Designing a small binder for a VapC toxin

How can a small helical protein grip a surface where charged side chains sit beside exposed hydrophobic ones? Burying nonpolar surface helps, but polar groups that lose their water need new partners. Here a 72-residue minibinder faces such a site on a Kocuria VapC family toxin from a type II toxin-antitoxin system.

Target sequence: MTSDNKRAPRFVIDTCVIVSALMGDTENDPHPKADASVFELTQGEEGKSRLVLPAIVIAELNGTGILGGTNKPQAERQKMHSAITGYLDGLHFIPAEVDWFTAQTAAALAYDHMLKPMDALIAATALTVQADALLTWDDHLLRLDGKPDFTVPVRKPVDGGGQGAFDLAGPGFDPLQN

Starting binder: MIAVFDAIEEFVRRQMRETGLNLTPNEREFAEDFLFVALAQEGFNKKLGDPQAELEYYARKYYPDALAFAAR

All structures and binding outcomes here are computational estimates, and none has been measured. Each mutant is compared with the parent sequence, the best design so far. Target residues are labeled as such, and all others belong to the binder.

What happens with D33N, in the second helix? It is disfavored by the calculation. D33 forms salt bridges with target R7 and R50, while neutral N33 still lies against target R50 and hydrogen bonds to target R10. A negative charge probably suits these arginines better.

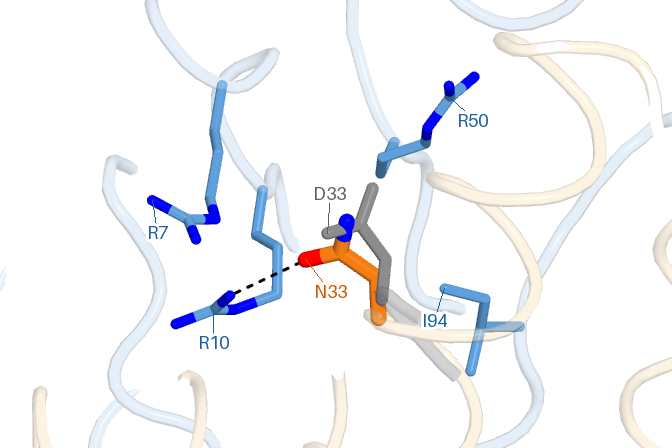
D33N near target R7, R10 and R50, with the old side chain gray, the new one orange and target residues blue. Each close-up shows one of several predicted models, with close polar atoms joined by dashes; the discussion ignores those that don't recur across predictions.

How does F5M/A40L/F44Q fare? The calculation has no real preference. M5, in the first helix, rests on target R7 as F5 does. L40, in the second, extends from target V129 to Q130, while loop residue Q44 gives up phenylalanine's contact with target T128. Gains and losses may cancel.

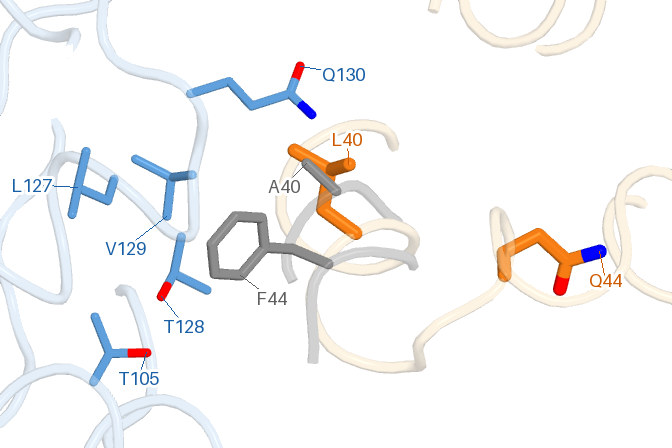
A40L and F44Q near target T128, V129 and Q130.

What does A38R do in the second helix? The calculation favors it, and it becomes the parent sequence. Alanine makes no lasting contact, but arginine reaches the backbone of target P95 with a hydrogen bond and forms a salt bridge with target E97. Its length and charge likely explain the gain.

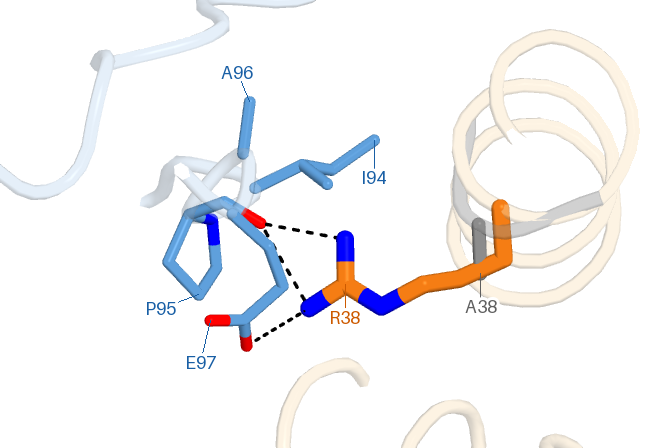
A38R near target P95 and E97.

What follows from D33A/F34L? This mutant is strongly disfavored, and the calculation cannot place it reliably on the target. It removes both the carboxylate paired with target R7 and R50 and the ring lying on target I94. Either loss could contribute.

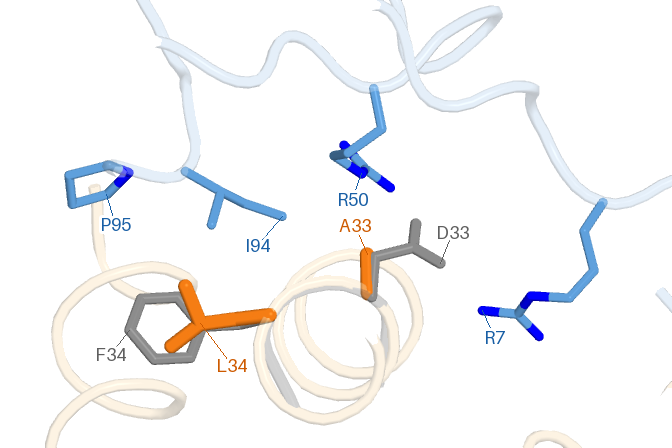
D33A/F34L, overlaid on the parent's pose, near target R7, R50 and I94.

How does E9D/Q41H/K47L compare? The calculation disfavors it by a wide margin. The shorter D9 loses the first helix's salt bridge to target R7. H41, in the second helix, keeps glutamine's hydrogen bond to the target E97 backbone but trades target T128 and V129 for D99. R38 also loses its salt bridge, and loop position 47 makes no steady contact either way. The cost cannot be assigned to one change.

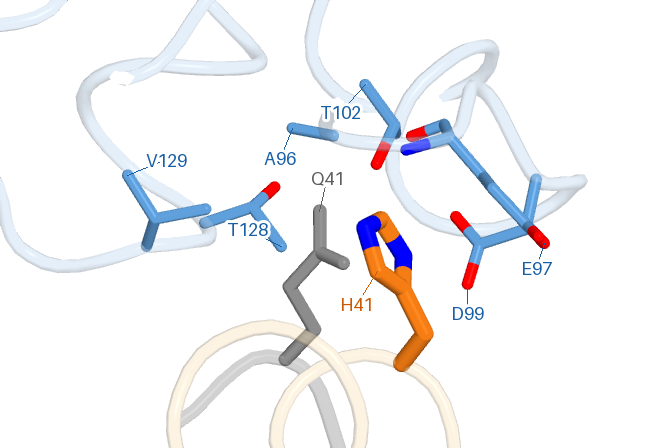
Q41H near target E97, D99, T128 and V129.

What about E29I/Q41E/N45D? It is heavily disfavored, with no dependable bound arrangement. In the parent, E29 only grazes target R7 and R50, while Q41 and N45 hydrogen bond to the target E97 backbone and D99, respectively. New negative charges beside those acidic residues may be repelled.

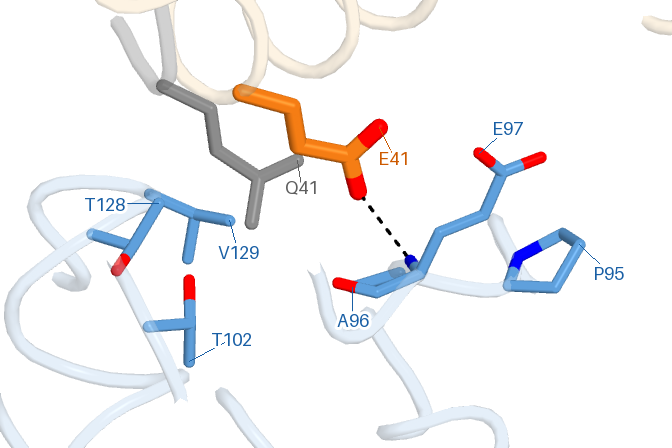
Q41E near target E97, T128 and V129.

Where does F30W/F34D leave the design? The calculation strongly disfavors it and finds no trustworthy placement. In the parent's second helix, F30 lies against target R50, H92, F93 and I94, and F34 against target I94. Tryptophan may crowd this patch, and aspartate would put a charge against nonpolar surface.

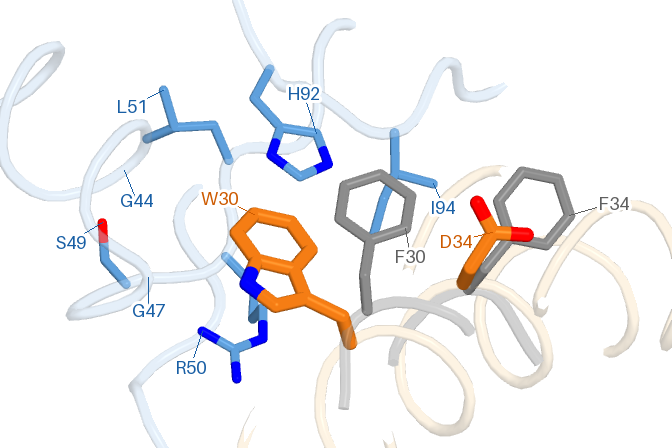
F30W/F34D near target R50, H92 and I94.

What is the effect of F5W/M16E/N26D? It is favored by the calculation, and all three changes enter the parent sequence. W5 keeps the contact with target R7, perhaps giving the arginine a broader ring to lie on. Position 16 stays off the target, and D26 loses asparagine's glancing contacts. Elsewhere, F34 regains contact with target P95. No one change can be credited.

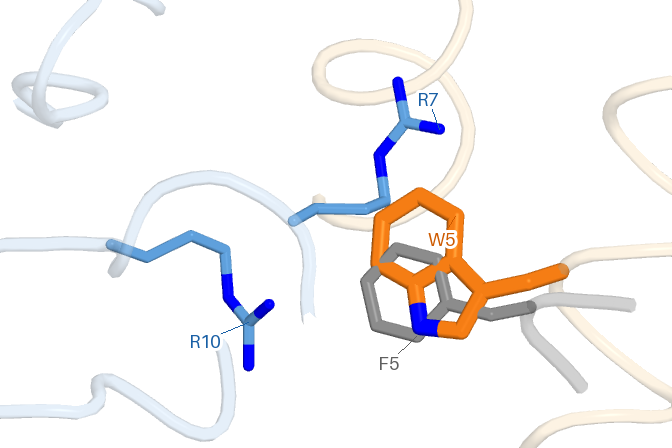
F5W near target R7 and R10.

How does W5F/A7V/E29Q fare? The calculation disfavors it. F5 still touches target R7, and position 7 has no steady contact before or after. Q29 loses the backbone hydrogen bond that E29 makes with target R7 and merely brushes the surface. The smaller ring or the lost acid could be responsible.

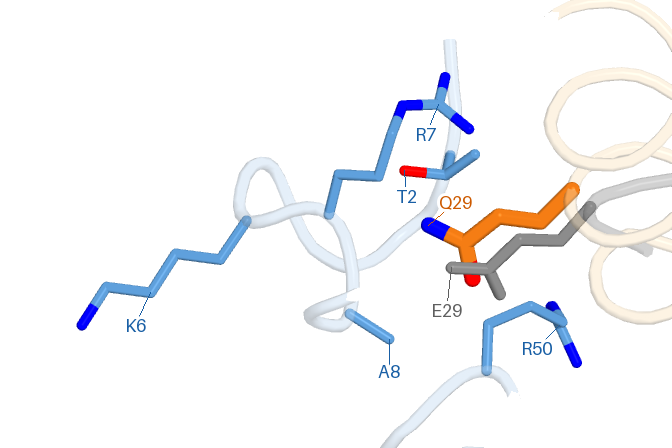
E29Q near target K6, R7 and R50.

What does L21Q/Q52E do? The calculation rates it about level with the parent. Neither position, in a loop and the third helix respectively, holds a target contact before or after, which fits the result.

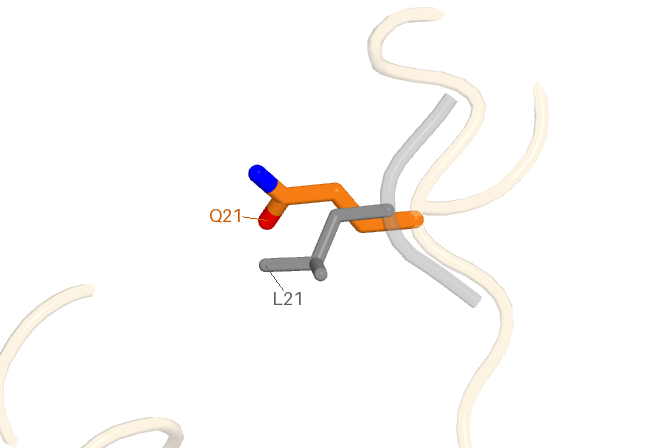
L21Q, with no target residue near enough to show.

And L21Q alone? It is neither favored nor disfavored, so the parent sequence stays. This loop position, away from the interface, appears to accept a polar or nonpolar side chain.

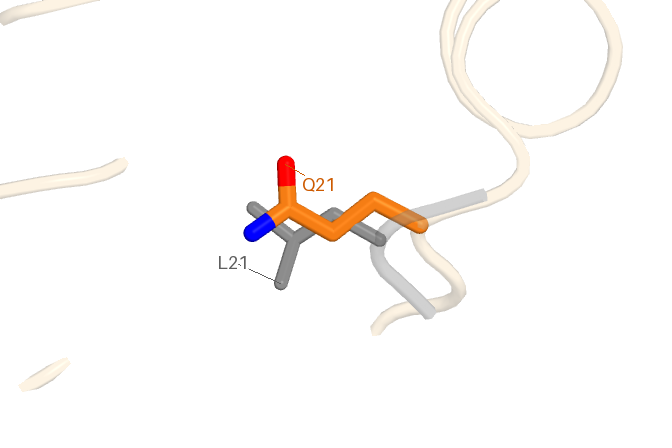
L21Q, with no target residue within drawing range.

What happens with L21Q/A66Y? This pair is disfavored by the calculation. Since L21Q alone is neutral, suspicion falls on Y66 in the third helix. It makes no steady target contact, but F34 loses target P95 and R72 loses a hydrogen bond to the target L88 backbone. The bulky ring may disturb the binder's own packing.

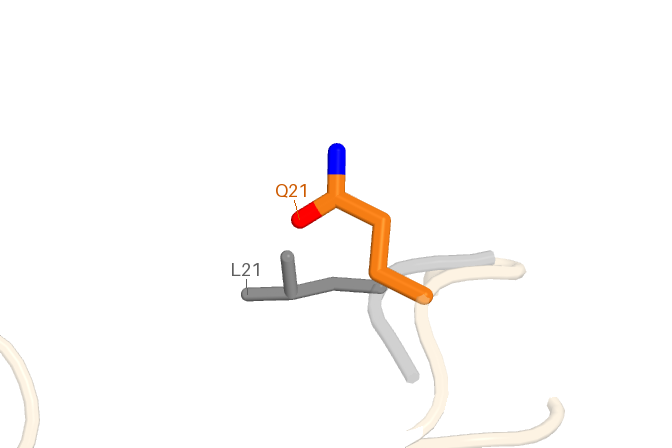
L21Q, with no target residue close by.

How does N22H/D50Y compare? The calculation favors it, making it the new parent sequence. Neither loop position engages the target before or after. F69, in the third helix, gains contacts with target R50, H92 and F93, while F30 loses target F93 and I94. The benefit may be indirect, and the contacts do not establish its cause.

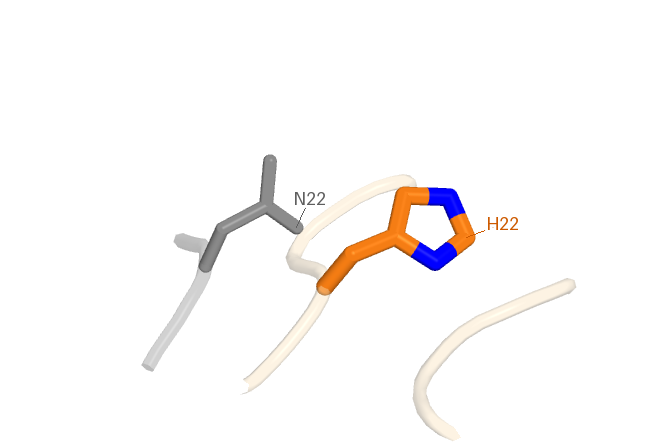
N22H, with no target residue near enough to draw.

What follows from Q41L? The calculation disfavors it sharply. Q41 lies against target A96 and E97 and hydrogen bonds to the latter's backbone, whereas leucine only skims them. F69 also loses much of its packing. Histidine keeps that hydrogen bond in another strongly disfavored mutant, so glutamine's shape may matter along with its polarity.

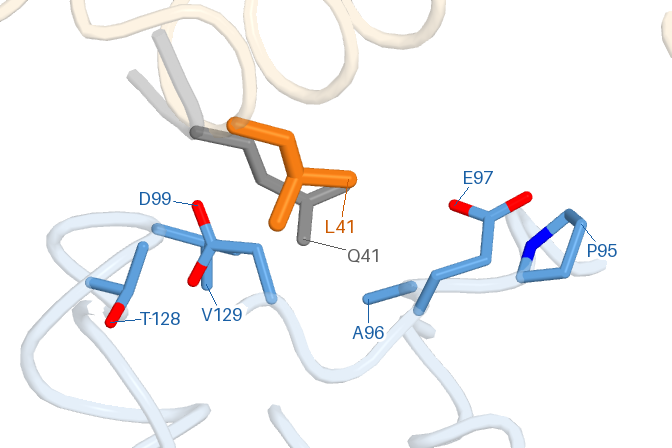
Q41L near target A96, E97 and T128.

What about A3M/W5Y/F36E? It is strongly disfavored. Position 3 stays off the target, and Y5 keeps target R7 but loses tryptophan's hydrogen bond and packing with target D4. In the second helix, E36 exchanges packing on target R10 and Q130 for salt bridges with target R7, R10 and R50. These evidently do not offset the mutant's losses, possibly because burying charge is costly.

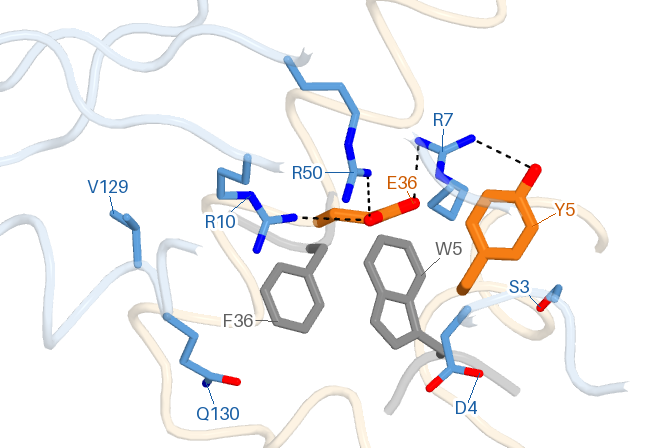
W5Y and F36E near target D4, R7, R10, R50 and Q130.

How does E29Q/F30V/R72I fare? The calculation disfavors it. Q29 gives up the salt bridge to target R50 and the backbone hydrogen bond to target R7. The smaller V30 keeps target R50 but loses H92. At the binder's end, I72 touches target H92 instead of hydrogen bonding to the backbone of target D89 and L91. Each loss may contribute.

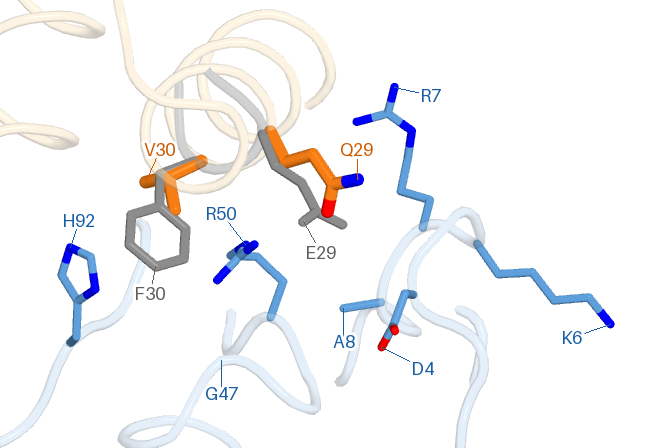
E29Q and F30V near target R7, R50 and H92.

The best design overall carries F5W/M16E/N22H/N26D/A38R/D50Y. The calculation favors it greatly over the start and predicts its interface with confidence.

Final binder: MIAVWDAIEEFVRRQERETGLHLTPDEREFAEDFLFVRLAQEGFNKKLGYPQAELEYYARKYYPDALAFAAR

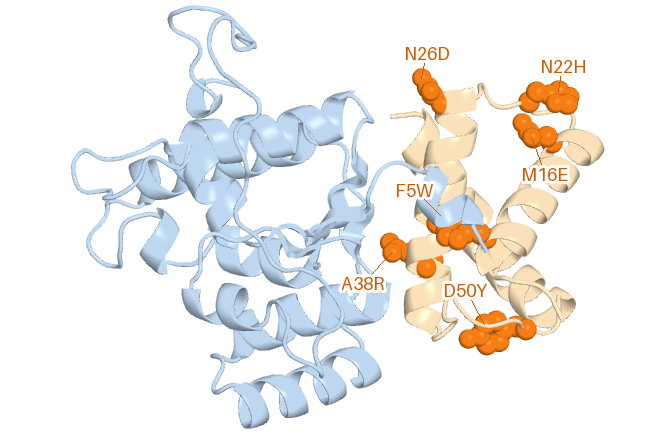
The final complex, with the target pale blue, the binder pale orange and side chains that differ from the start as orange spheres.

For this target, the predictions favor a second helix that combines charge pairing with close packing. Single changes support aspartate at 33 facing target R7 and R50, arginine at 38 reaching the target P95 backbone, and glutamine at 41 beside target A96 and E97.

With less certainty, they favor glutamates at 9 and 29 near the target arginines, tryptophan at 5 over target D4 and R7, and arginine at 72 against the target backbone. Phenylalanines at 30, 34 and 69 cover the patch around target H92 to I94, and another at 36 lies on target R10 and Q130. The predictions argue against neutralizing D33, replacing Q41, putting acids in place of F34 or F36, or adding bulk at 66.